Interviewer: The target is small ribosomal subunit protein uS8 from Solibacter usitatus: MTSDPIADMLTRVRNAIQARHPKVDVPASKLKAEIARILKEEGYITNFKVAEEGAKKTIKIYLKYANNNSPVISAIERVSRPGCRVYVGQTDIPRVLGGMGINILTTPRGVMTGRDAHKEHLGGEILCRVW

The starting binder is a nanobody, numbered sequentially along its chain: QVQLQESGGGLVQPGGSLRLSCAASGSVDSSYIMGWYRQDPGKGRELVALIFPDGNTKYAGSVKGRFTISRDNAKNTVYLEMSSLKPEDTAVYYCNAVKFLEGLGADEFWGQGTQVTVSS

Computed backbone of the complex, before any changes:
Amino acid sequence: MTSDPIADMLTRVRNAIQARHPKVDVPASKLKAEIARILKEEGYITNFKVAEEGAKKTIKIYLKYANNNSPVISAIERVSRPGCRVYVGQTDIPRVLGGMGINILTTPRGVMTGRDAHKEHLGGEILCRVW
Amino acid sequence: QVQLQESGGGLVQPGGSLRLSCAASGSVDSSYIMGWYRQDPGKGRELVALIFPDGNTKYAGSVKGRFTISRDNAKNTVYLEMSSLKPEDTAVYYCNAVKFLEGLGADEFWGQGTQVTVSS
Repeated sequence: MTSDPIADMLTRVRNAIQARHPKVDVPASKLKAEIARILKEEGYITNFKVAEEGAKKTIKIYLKYANNNSPVISAIERVSRPGCRVYVGQTDIPRVLGGMGINILTTPRGVMTGRDAHKEHLGGEILCRVW
Repeated sequence: QVQLQESGGGLVQPGGSLRLSCAASGSVDSSYIMGWYRQDPGKGRELVALIFPDGNTKYAGSVKGRFTISRDNAKNTVYLEMSSLKPEDTAVYYCNAVKFLEGLGADEFWGQGTQVTVSS
């Protein structure tokens, strides 16, 4: 039983990167697919696909490595978690490493980066940060 | 007490080279993400380069291919090798160290800055 499915996704991604795997599978959900979409749009992963395997849906995440086999994702961390949620207003969204990294938020208008939430004058819950 | 001390700035002609150093001490160790930022008068600080605990590096697009960040863990020192310098590289350069904690917490330190001037 997984008490934090988002933390589970991020751990699977982190472990796969540490092992230099070309892809990683995670159990699908709408929220996880939205996180994967942001990762792709921000250039951290090559692609992702949602596949059905019987009654289950799986997100296949295709990991990205530079020419020297360095992972493009240097770190990916859970911020808000069950028992310790982290919410920020539009003006309180922190920058990650001077803008080199990103926050991924849920907002009233969907899942987006902290930079996009700031532009849209939205606050939200910080799901994770990536750099 | 100073946790980060920059050195190596100065006046250099366009096309020249400089090496900046940042000596870290106290609680700042190899587990920190180290970086260089720069600031023009009247503007915000902009990221220049980062080096991560695993040795991976990232660069701002404006300096990629010209600047190299490196770390000597034995000396607890971070370097920025700057080559093919341009007048637009003129700024105060700041060393930064950060370690992210749970939630929004972070241990972060800044140096005092060192001036780099690229002018004929």

All structures and binding outcomes here are computed predictions, not laboratory measurements.

How would you classify the effect of F52Y on affinity: enhancing, neutral or detrimental?

Designer: Enhancing, by prediction. In the binder's CDR2, tyrosine lies against target S74, L97 and W131 just as phenylalanine does. Its hydroxyl finds no new partner, so the contacts don't explain the gain. This becomes the parent sequence.

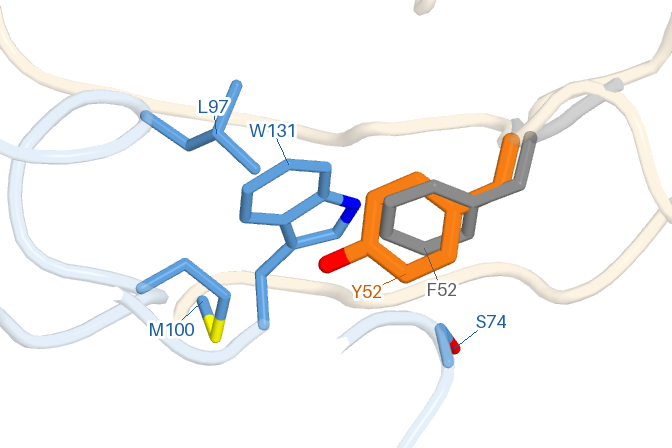
F52Y beside target S74, L97, M100 and W131, with the old side chain gray, the new one orange and target residues blue. Dashes in these pictures mark polar contacts in a single prediction; a bond that most other predictions lack is treated as absent in the text.

Interviewer: Would I33Q hurt the binder's grip?

Designer: Yes, predicted binding weakens sharply. Isoleucine in CDR1 rests on target L97 and W131, whereas the glutamine variant cannot be placed reliably. A polar amide probably suits that greasy surface poorly. I33 stays.

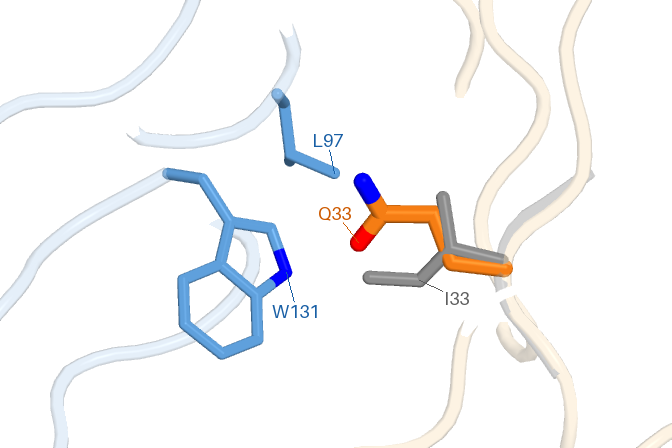
I33Q laid onto the parent's pose, with target L97 and W131.

Interviewer: Briefly, D54N/A106K and binding?

Designer: Predicted to improve it. In CDR2, D54 has no lasting contact, while asparagine just brushes target S74. CDR3 position 106 makes no stable contact as alanine or lysine. Both substitutions make the binder more positive, but this candidate cannot separate their effects. Both join the parent sequence.

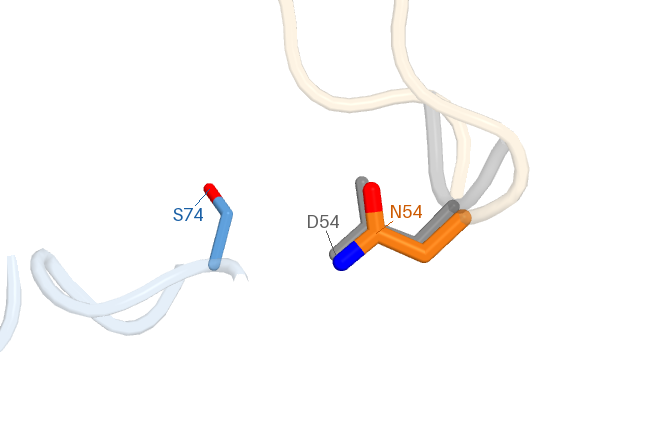
D54N beside target S74.

Interviewer: Should I prioritize F100R when choosing binders to make?

Designer: No, predicted binding falls steeply. The CDR3 phenylalanine nestles against target L97, R129 and W131, and with arginine no dependable binding arrangement emerges. Losing the ring and bringing a positive charge near R129 could both be costly. F100 stays.

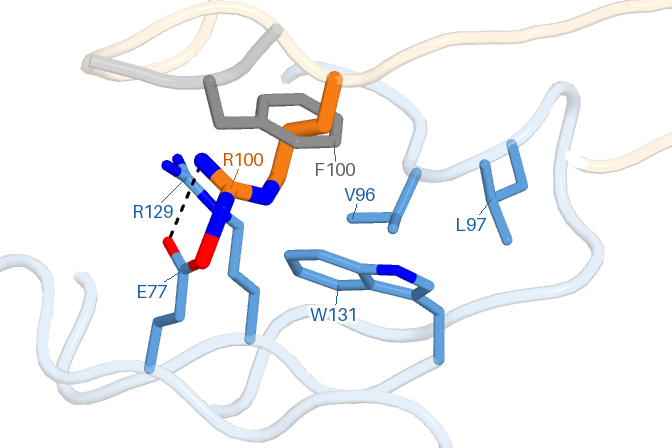
F100R with target E77, V96, L97, R129 and W131.

Interviewer: I'm worried Y52F/N54D might wreck binding. Should I be?

Designer: No, predicted binding is about the same. Phenylalanine keeps tyrosine's contacts with target S74, L97 and W131, and aspartate gives up only the faint touch on S74. This candidate differs from the start by A106K alone, which suggests that lysine helps even without a steady contact. The parent sequence is unchanged.

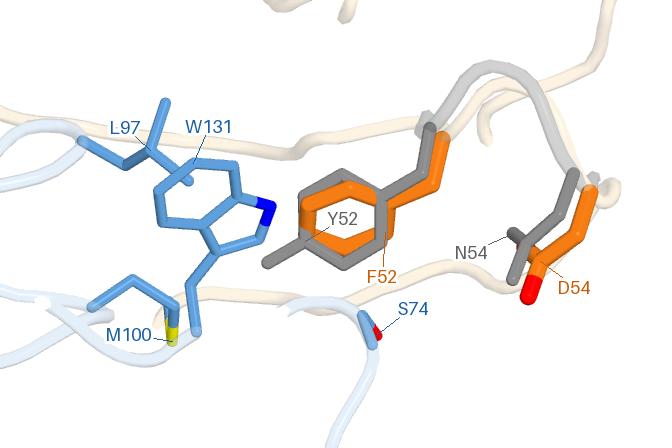
Y52F/N54D with target S74, L97, M100 and W131.

Interviewer: How would you classify F100P/L104K?

Designer: Strongly detrimental, by prediction. In the parent's CDR3, F100 meets target L97, R129 and W131, and L104 meets target V86. The variant has no trustworthy placement. Proline removes the aromatic ring and constrains the loop, while lysine puts charge at a nonpolar contact. Either could be responsible, and neither is kept.

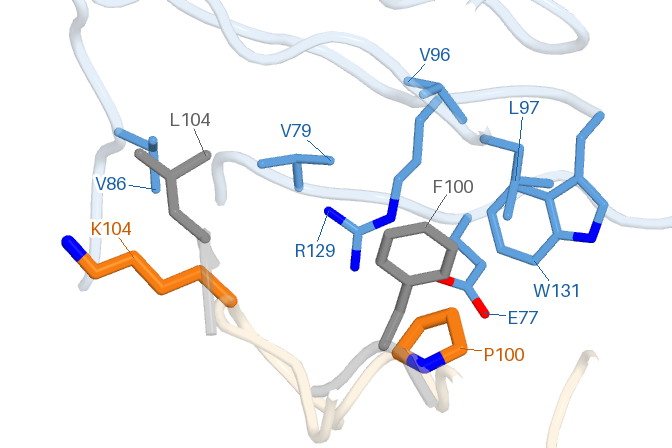
F100P/L104K laid onto the parent's pose, with target E77, V79, V86, V96, L97, R129 and W131.

Interviewer: Would F100Y/L104V hurt the grip?

Designer: Yes, it is predicted to weaken binding. Tyrosine keeps phenylalanine's partners, adds target V96 and hydrogen-bonds to the backbone of target L97. Valine still reaches target V86. The shorter side chain may fit less snugly, or burying the hydroxyl may cost more than its bond returns. The parent sequence stands.

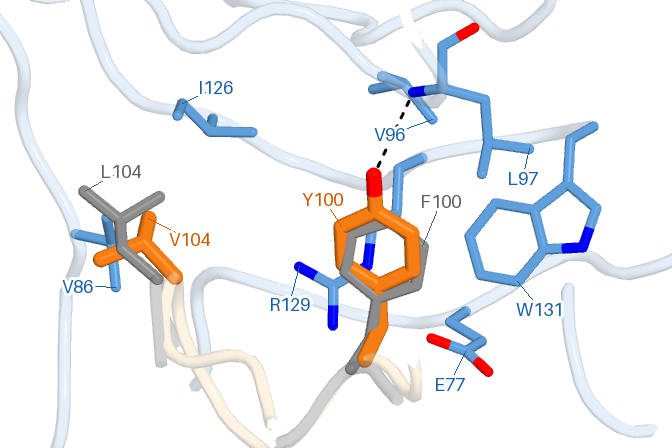
F100Y/L104V with target E77, V86, V96, L97, I126, R129 and W131.

Interviewer: In brief, what does L50Y/L101Q do?

Designer: It badly impairs predicted binding. CDR2 position 50 still contacts target L97 and M100, and CDR3 position 101 keeps its backbone hydrogen bond to target R129. Binder Y37 even gains a hydrogen bond to the backbone of target G98, while binder V98 and F100 reach target L97 and V96, respectively. Tyrosine may be too bulky, but the contacts don't explain the loss. Both substitutions are dropped.

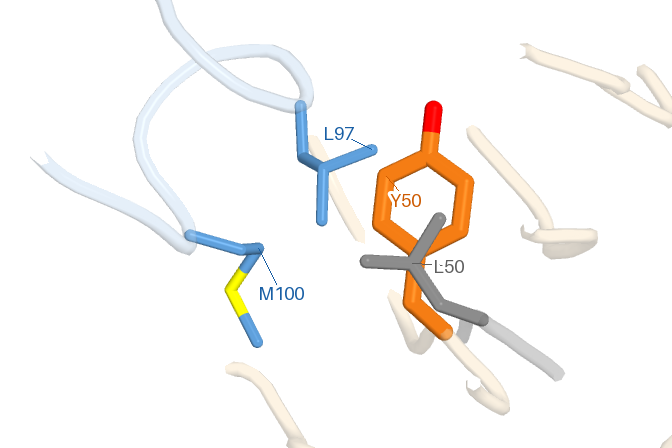
L50Y with target L97 and M100.

Interviewer: Should I prioritize Y52F/E102R?

Designer: Yes, predicted binding rises. Position 52 keeps target S74, L97 and W131. In CDR3, E102's salt bridge with target R81 gives way to a glancing arginine contact, and binder K58 gains a hydrogen bond to the backbone of target M100. Evidently the salt bridge is dispensable, though why the pair helps is unclear. This is the new parent sequence.

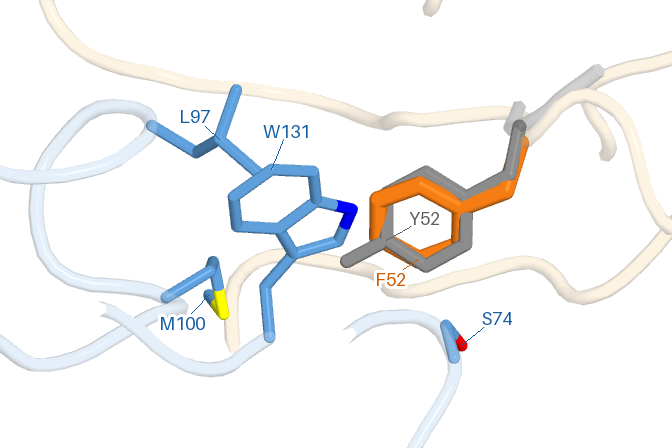
Y52F with target S74, L97, M100 and W131.

Interviewer: Should I worry about F52Q?

Designer: Yes, binding is predicted to worsen. Glutamine hydrogen-bonds to target W131 but gives up the ring's fit against S74, L97 and W131. Binder N56 loses its hydrogen bonds to target S74 and the P71 backbone, and binder K58 loses its bond to M100. Nonpolar bulk here may help seat CDR2. F52 stays.

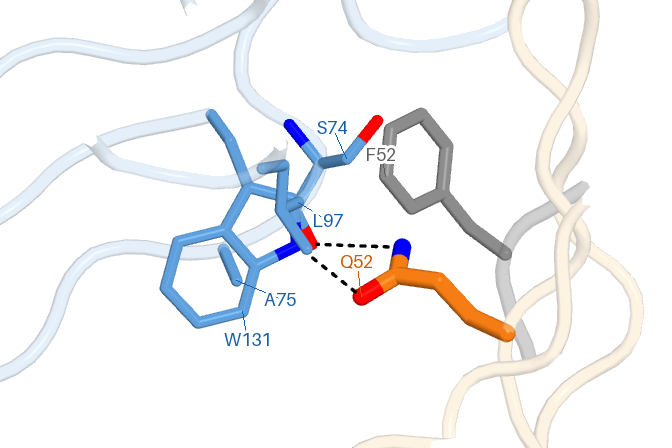
F52Q with target S74, A75, L97 and W131.

Interviewer: Is N54Q enhancing, neutral or detrimental?

Designer: Neutral, by prediction. Asparagine grazes target P71 and S74, while the longer glutamine hydrogen-bonds to the S74 backbone. Meanwhile binder N56 and K58 lose their bonds to the backbones of target P71 and M100, so the changes may cancel. The parent keeps N54.

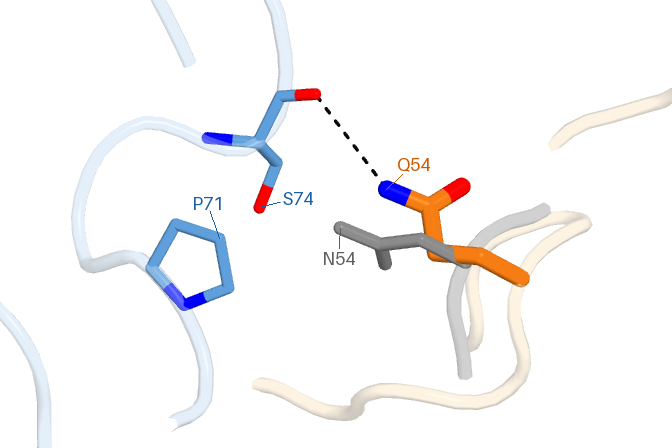
N54Q with target P71 and S74.

Interviewer: Would F52I hurt the grip?

Designer: No, predicted binding holds about steady. Isoleucine only skims target S74 and W131 and no longer reaches L97, and binder K58's hydrogen bond to M100 disappears. Set beside glutamine, this suggests that hydrophobic character matters more here than a ring. F52 remains in the parent.

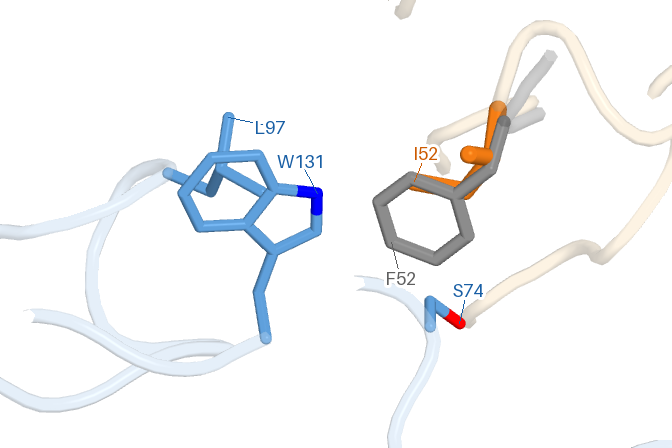
F52I with target S74, L97 and W131.

Interviewer: Briefly, I33F and binding?

Designer: Predicted to impair it severely. Phenylalanine touches target L97 and W131 as isoleucine does, but binder F52 loses L97. The larger ring may crowd this shared patch, so being hydrophobic seems insufficient at position 33. I33 stays.

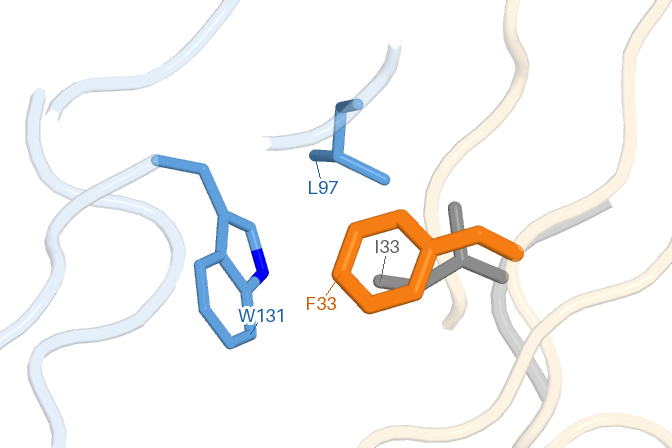
I33F with target L97 and W131.

Interviewer: Does V28I deserve priority?

Designer: Not particularly, since predicted binding is about unchanged. Neither side chain at this CDR1 position makes a lasting target contact, so an extra methyl group probably has little to act on. The parent keeps valine.

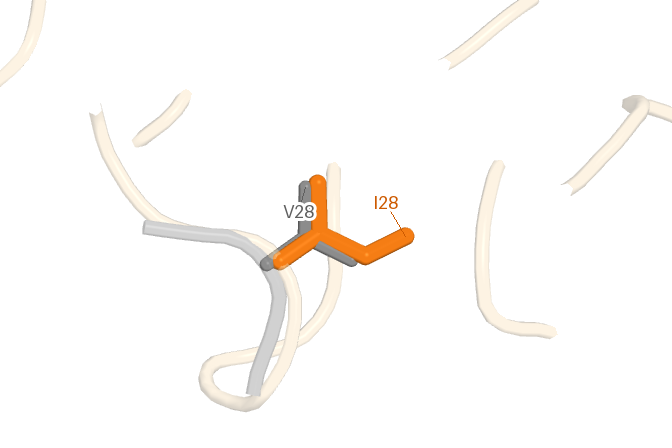
V28I, with no target residue close enough to be drawn.

Interviewer: I'm worried about I33L/L50G. Should I be?

Designer: Yes, binding is predicted to worsen greatly. L33 still meets target L97 and W131, but glycine at 50 loses L97 and scarcely reaches M100. Framework Y37 gains contact with target G98 and hydrogen bonds to the L97 and G98 backbones, without making up the loss. Glycine probably leaves a cavity, though the reshaped side chain at 33 may also contribute. Neither is kept.

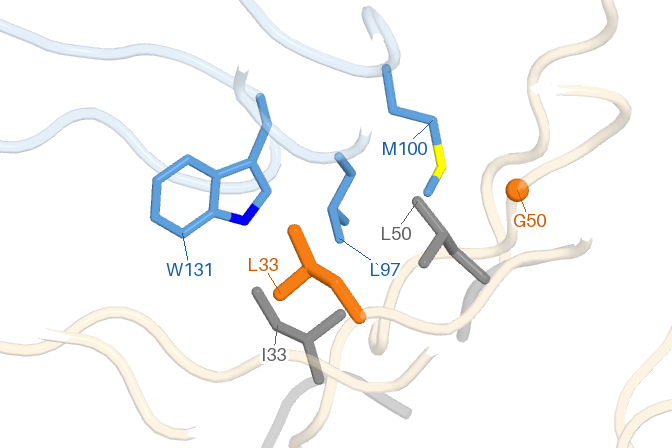
I33L/L50G with target L97, M100 and W131.

Interviewer: Which design is best overall?

Designer: The one carrying D54N/E102R/A106K, with a confidently modelled interface and far better predicted binding than the start: QVQLQESGGGLVQPGGSLRLSCAASGSVDSSYIMGWYRQDPGKGRELVALIFPNGNTKYAGSVKGRFTISRDNAKNTVYLEMSSLKPEDTAVYYCNAVKFLRGLGKDEFWGQGTQVTVSS

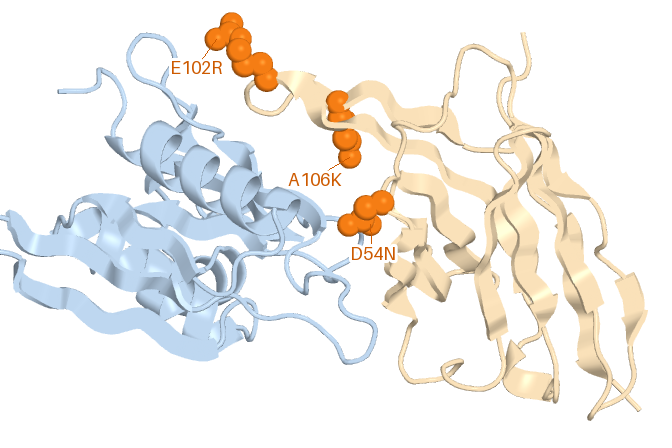
The final complex, with the target pale blue, the binder pale orange and side chains that differ from the start as orange spheres.

Interviewer: What does this target want from a binder?

Designer: The predictions favor well-fitted hydrophobic side chains around target L97, M100 and W131. On the binder, that means isoleucine at 33, phenylalanine at 100 and probably leucine at 50, with framework L47 alongside M100. Position 52 accepts phenylalanine, tyrosine or isoleucine.

Around that core, the best model has binder L104 against target V86, and the backbone at 101 and 103 hydrogen-bonded to target R129. Binder N56 bonds to target P71 and S74, and binder K58 to target M100. Each improvement after the first adds positive charge at the periphery, although the contacts don't establish why that might help.

The predictions disfavor glutamine at 33 or 52, a bulky ring at 33 and arginine at 100. They also argue for caution at 50 and 104, where substitutions appear only in unfavorable pairs. An added hydrogen bond alone is no reason to expect tighter binding.